Q: The target is FeoA, an Fe2+ transport system protein from Actinomycetes, or possibly one domain of it: MTRNLSDCDPGDACTLRRVLGPRPQARRLLELGLVPGTALRVVARGATGGLLVAAGTARVAVDATVARLLVVDAPAAA

The starting design is this 83-residue minibinder: MSEIEKEAEDFAEAMFKELNKGHKLILIREGPGGHPFGIHNLDKELLKIKDPKERLKKLKEMVRDFLKESKKAEEEKEKELNQ

Predicted starting complex, target first:
Amino acid sequence: MTRNLSDCDPGDACTLRRVLGPRPQARRLLELGLVPGTALRVVARGATGGLLVAAGTARVAVDATVARLLVVDAPAAA
Amino acid sequence: MSEIEKEAEDFAEAMFKELNKGHKLILIREGPGGHPFGIHNLDKELLKIKDPKERLKKLKEMVRDFLKESKKAEEEKEKELNQ
Repeated sequence: MTRNLSDCDPGDACTLRRVLGPRPQARRLLELGLVPGTALRVVARGATGGLLVAAGTARVAVDATVARLLVVDAPAAA
Repeated sequence: MSEIEKEAEDFAEAMFKELNKGHKLILIREGPGGHPFGIHNLDKELLKIKDPKERLKKLKEMVRDFLKESKKAEEEKEKELNQ
């Protein structure tokens, strides 16, 4: 099942599938470490739509705009 | 407390726990012109502060500023679309 990272709940495990947006913006997100195939786990959701995710040994806070650019392959319940 | 301040508090507290476990901290937001902006070495800068209370306070300030800049960029984009 694919969805935007912004729709995921804390505790969800997912795999980054696609970075949306114009090519220069998508390239920048890749350079910051948001590479398709990266395993992610949602740690926290913020009231303004931001997310805190675990990516290996890194913890990455993204704002609502960036969260909408990240398409993930998240399993439904379990 | 505003939504931005609440989110900054929650994220900073969660990130502080991860920093204490030795994890790397990264912030990524929409930047000028819609280009993503990232801060990679947040953990290194925070670890220079030896007092844990001041370290957490600094982290809260940084996340708050990060979210405020994200909101400002979003509002500027909306103004351009509405003109």

How does it sit on the target?

A: Every structure and binding effect here is computed, not measured. The binder's first strand pairs with a target strand, using backbone hydrogen bonds from K24, I26 and I28. Its first helix sets E7 against the target's loop at A47 and T48, F11 against the strands flanking that loop, and E18 in a salt bridge with target R59. On the second strand, binder P36 meets the target helix bearing Q25, R28 and L29.

Q: Taking that as the parent sequence, would the H23K/P36I variant lose grip on the target?

A: No, its predicted grip tightens, and it becomes the parent sequence. Binder K23 gives up histidine's hydrogen bonds to target T57 and R59 and puts a positive charge near that arginine. I36 touches the same target residues as proline did. The contacts don't explain the gain, though isoleucine generally suits a strand better.

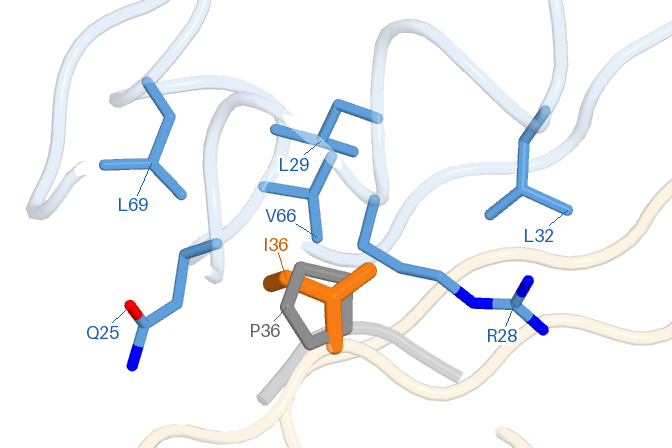
P36I beside target Q25, R28 and L29, with the old side chain gray, the new one orange and target residues blue. These views use one predicted model apiece and draw its polar contacts as dashes; the text goes by what most predictions agree on, which may be fewer bonds.

Q: Is R29F/E30N predicted to improve on the parent sequence?

A: Yes, an improvement, and both replacements carry forward. Binder R29 touched only target D63, whereas phenylalanine also covers A61 and V62. N30 keeps the backbone hydrogen bond to target D63 and the contact with T65. The added nonpolar contact may help, as may removing a negative charge near D63.

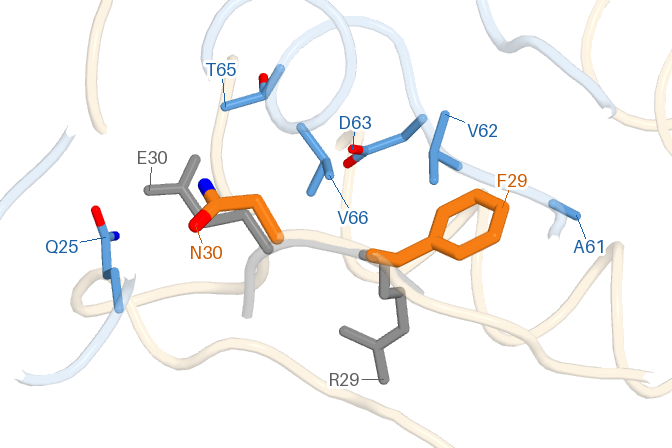
R29F and E30N near target A61, V62, D63 and T65.

Q: Give a verdict on F29H/S70N: tighter, looser, or the same predicted binding?

A: Much looser, so the parent sequence stays. The smaller, more polar histidine loses target A61 and V62. On the binder's third helix, S70 hydrogen-bonded to target D63, but asparagine finds no lasting partner. Either loss could matter.

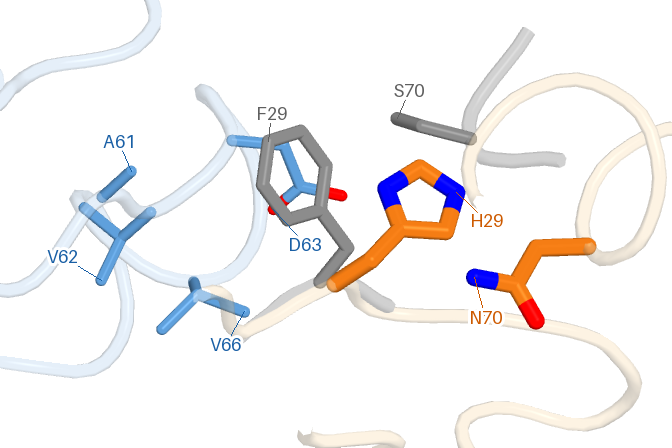
F29H and S70N near target A61, V62 and D63.

Q: Is F11Y/K24D something I'd regret ordering, binding-wise?

A: Probably; predicted binding gets worse. Binder Y11 gains hydrogen bonds to the target backbone at G50, L51 and V62, but leaves A44, R45, G46 and A61. D24 keeps lysine's strand pairing. The new bonds may not repay the cost of burying a hydroxyl, although the charge reversal could also contribute.

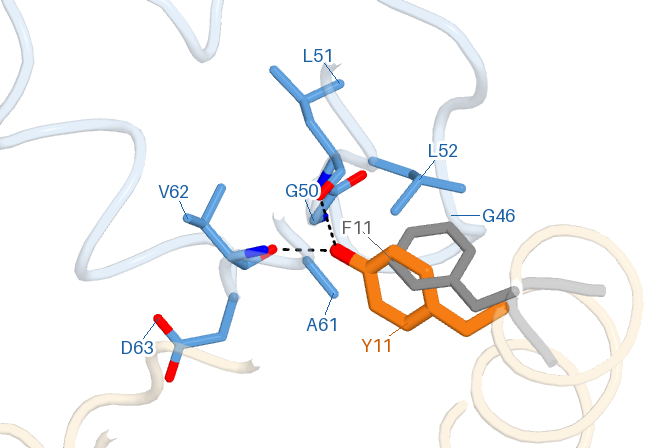
F11Y among target G46, G50, L51, L52 and V62.

Q: Would E3R/E7I hurt the binder's grip?

A: Yes, it is expected to weaken binding greatly. Binder E7 hydrogen-bonded to target T48 and to the backbone of A47 and T48. Isoleucine's side chain cannot do that and merely rests against T48. R3 also loses glutamate's contact with target A47. This loop's exposed backbone seems to need a hydrogen-bond acceptor.

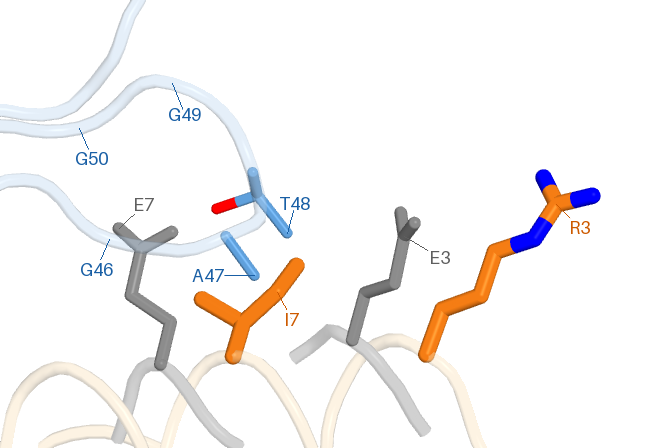
E3R and E7I at the target's G46, A47 and T48.

Q: Where does K23D/F29R stand relative to the parent sequence?

A: Behind it in predicted binding. Binder D23 turns a like-charge encounter with target R59 into a salt bridge, but R29 again reaches only D63. Losing the ring's contact with target A61 and V62 plausibly outweighs any benefit from the new charge pair.

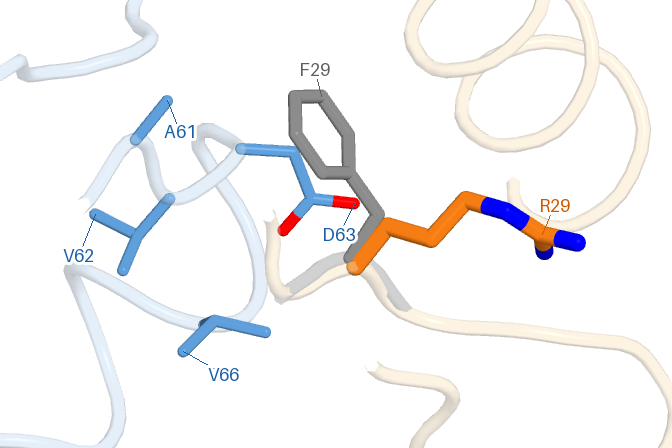
F29R beside target A61, V62 and D63.

Q: Would the K24E/L25Y variant lose grip?

A: Yes, its predicted grip loosens sharply, and the model cannot place it on the target reliably. In the parent sequence, binder K24 pairs through its backbone with target T57 and R59, while L25 only grazes R59. Without a trustworthy structure, the cause remains unclear.

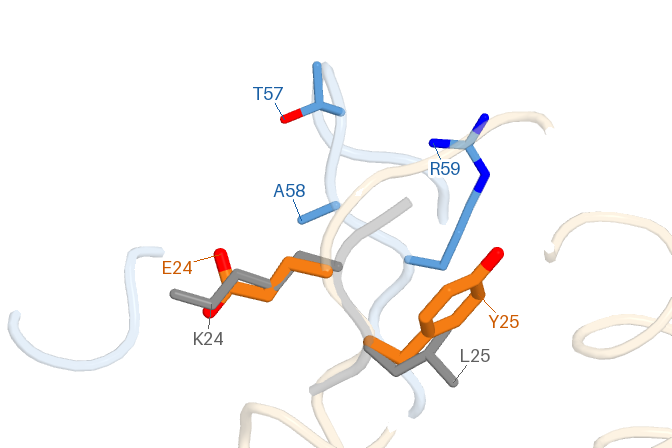
K24E and L25Y with target T57, A58 and R59.

Q: Is L67S/K77S predicted to be an improvement?

A: No, a step backward. Both sit on the binder's third helix, where L67 only brushed target T48 and K77 had no stable partner. Neither serine has one either. The effect may be indirect, since serine favors helices less and could loosen the binder's own packing.

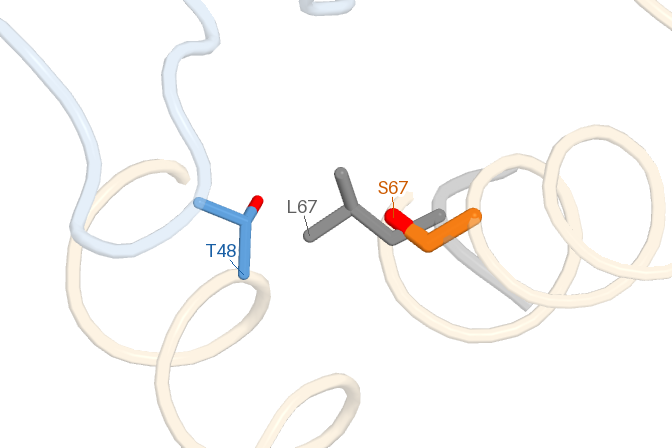
L67S with target T48.

Q: What is the predicted verdict on E7Q/F11H: tighter, looser, or the same?

A: Far looser. Binder Q7 loses glutamate's hydrogen bonds to the target loop, despite its similar size, which suggests the charge matters. H11 keeps target G50 and A61 and adds V62, but loses the rest of phenylalanine's contacts, including L51 and L52. Binder D10 now engages the loop, apparently without compensating.

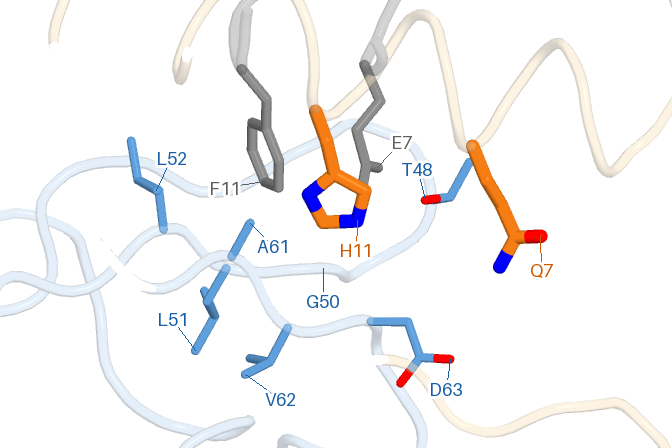
E7Q and F11H near target T48, G50, A61 and V62.

Q: Would I regret ordering F11L/H40V?

A: No, predicted binding improves, and this becomes the parent sequence. Both contact less of the target: binder L11 keeps only G50 and L51, and V40, in a loop, only skims L32, which histidine rested against. Meanwhile, binder E3, K6 and D10 gain contacts with target T48, A47 and G46, respectively. A smaller nonpolar side chain at 11 may let the helix settle differently, but neither replacement is tested alone.

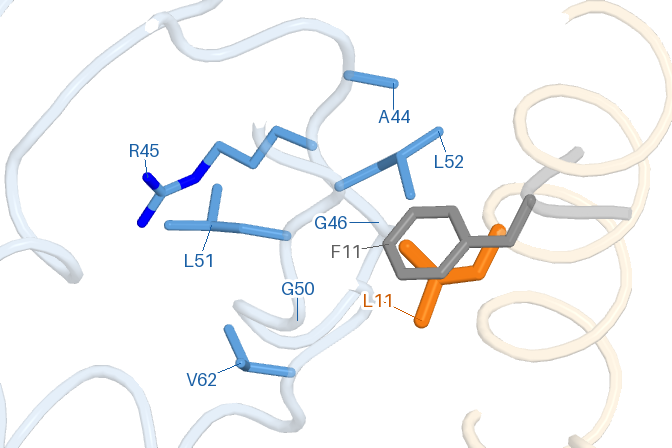
F11L among target A44, R45, G46, G50 and L51.

Q: Would I26K/I36L hurt the grip?

A: Yes, the prediction is weaker binding. Binder K26 preserves the strand pairing and adds a hydrogen bond to the backbone of target L32, but brings a charge beside nonpolar V60. L36 touches the same target residues as isoleucine. Partly burying that charge could be costly, and both replacements remove the beta-branching that strands favor.

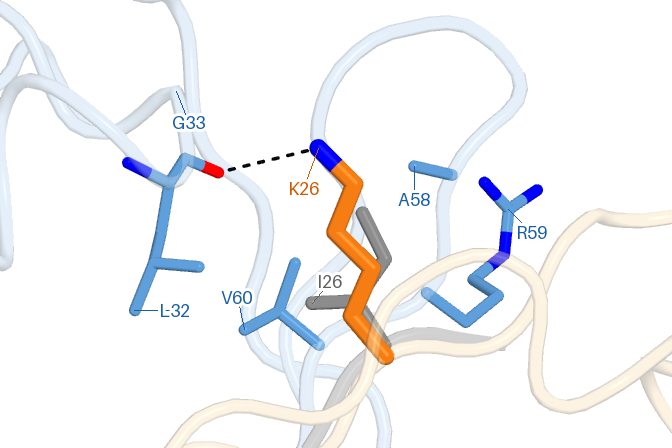
I26K near target L32, R59 and V60.

Q: Where does I28K/F37K stand in predicted binding?

A: Behind the parent sequence. Binder I28 fits against a hydrophobic patch of target L32, L34 and V60; lysine keeps only L32 and the backbone pairing with A61. The patch probably suits a charge poorly. Binder position 37 has no regular target contact either way, so any effect there is likely indirect.

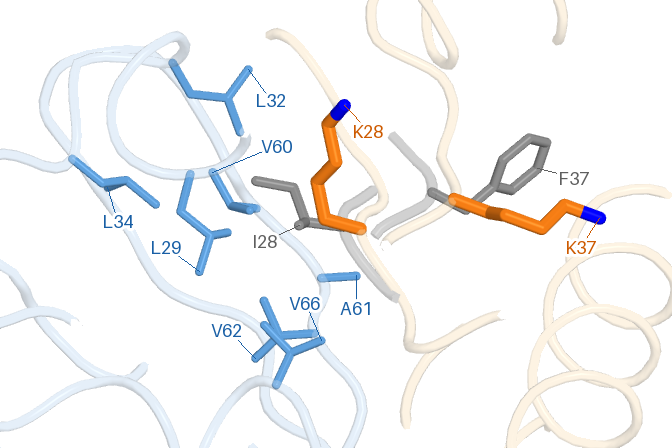
I28K and F37K with target L32, L34, V60 and A61.

Q: Would the K23Y/K71Q variant lose grip?

A: No, its predicted grip stays about the same, and the parent sequence is kept. Binder Y23 replaces the like-charge encounter with a hydrogen bond to target R59 and also touches T57. Binder position 71 has no steady partner before or after. Those better-looking contacts bring no clear gain, so position 23 may be fairly tolerant.

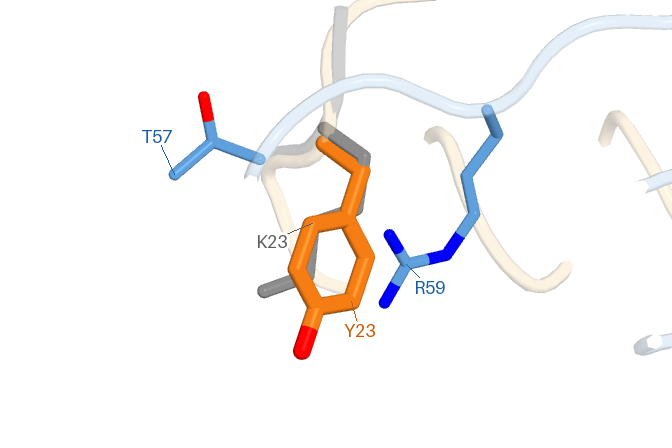
K23Y beside target T57 and R59.

Q: Is K6T/F29L predicted to improve on the parent sequence?

A: No, it falls back. Binder T6 still touches target A47, although D10 loses its hold on that loop. L29 reaches only target D63, giving up A61 and V62. Being hydrophobic seems insufficient here; phenylalanine's size and flat shape may count too.

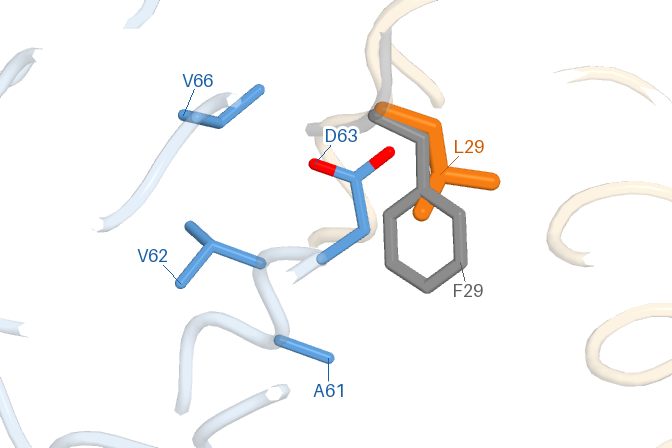
F29L near target A61, V62 and D63.

Q: And L11F/F29Q: tighter, looser, or the same?

A: Much looser, by prediction. Binder F11 regains target A44, R45 and G46, while E3, K6 and D10 lose the contacts that arrived with leucine. Q29 touches only target D63. This pairs a reversal of an earlier replacement with loss of the ring at 29, and both may contribute.

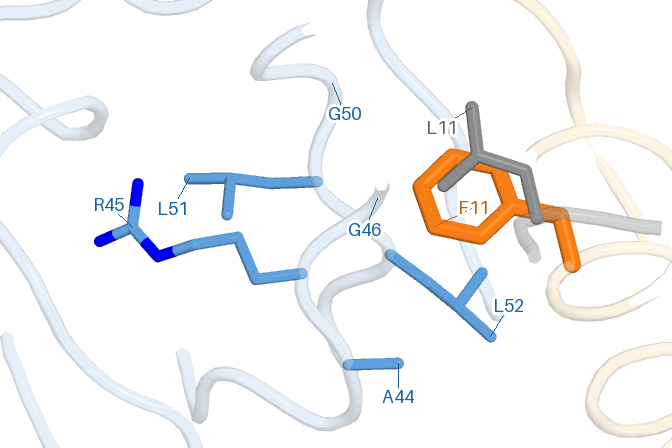
L11F among target A44, R45, G46, G50 and L51.

Q: Is L11H/I28Y an order I'd regret?

A: Probably; predicted binding gets far worse. Binder H11 adds target L52 and a hydrogen bond to the backbone of L51, but D10 lets go of the loop. Y28 leaves target L34 and V60 for R28 and L29, keeping L32. Tyrosine may be too bulky for isoleucine's place, and histidine too polar for leucine's.

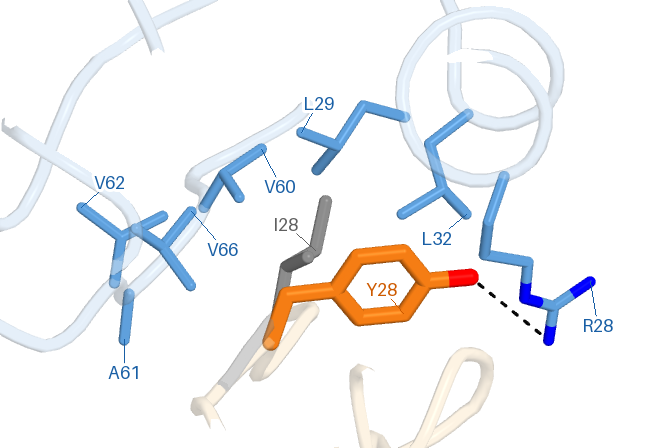
I28Y among target R28, L29, L32 and V60.

Q: Would E18N/I36M hurt the binder's grip?

A: Yes, it should weaken predicted binding considerably. Binder N18, shorter and uncharged, reduces the salt bridge with target R59 to a hydrogen bond and loses V43. M36 leaves target R28 and reaches V66 and L69. The lost charge pair is a plausible cause, though methionine's flexibility could also be costly.

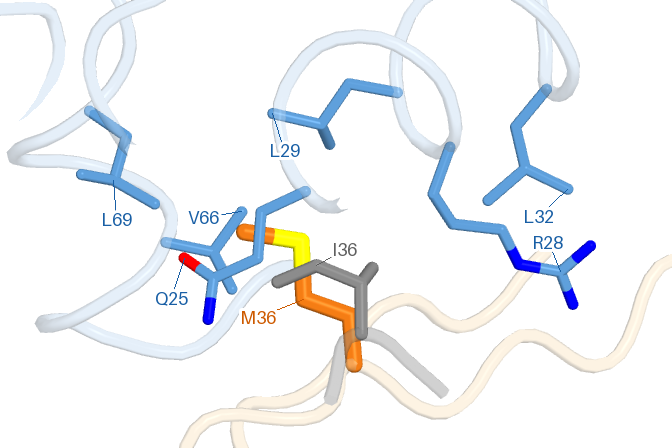
I36M among target Q25, R28, L29, V66 and L69.

Q: Which design comes out best overall?

A: The one carrying F11L/H23K/R29F/E30N/P36I/H40V, predicted to bind far better than the start, with a confidently modelled interface.

Its sequence is: MSEIEKEAEDLAEAMFKELNKGKKLILIFNGPGGHIFGIVNLDKELLKIKDPKERLKKLKEMVRDFLKESKKAEEEKEKELNQ

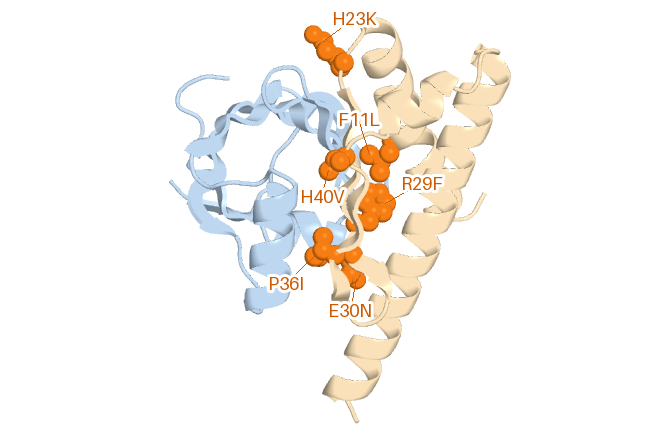
The whole final complex, with the target pale blue, the binder pale orange and side chains that differ from the start as orange spheres.

Q: What does this target want from a binder?

A: The predictions favor a strand paired with target R59 and A61, carrying branched hydrophobic side chains at binder positions 26 and 28 for the patch of target L32, L34 and V60. They favor phenylalanine at 29, over target A61 and V62, and isoleucine at 36, against the helix bearing target L29.

On the binder's first helix, they favor glutamate at 7 for the target's A47 and T48 loop, leucine at 11 against G50 and L51, and glutamate at 18 for R59. Binder S70 supplies a hydrogen bond to target D63, while position 23 appears more forgiving.

Because replacements come in pairs, these individual preferences are inferences. The predictions argue against polar side chains at binder position 11, lysine at 26 or 28, tyrosine at 28, removing the acids at 7 and 18, and giving up phenylalanine at 29. An extra hydrogen bond or salt bridge does not reliably improve predicted binding when nonpolar packing is lost along with it.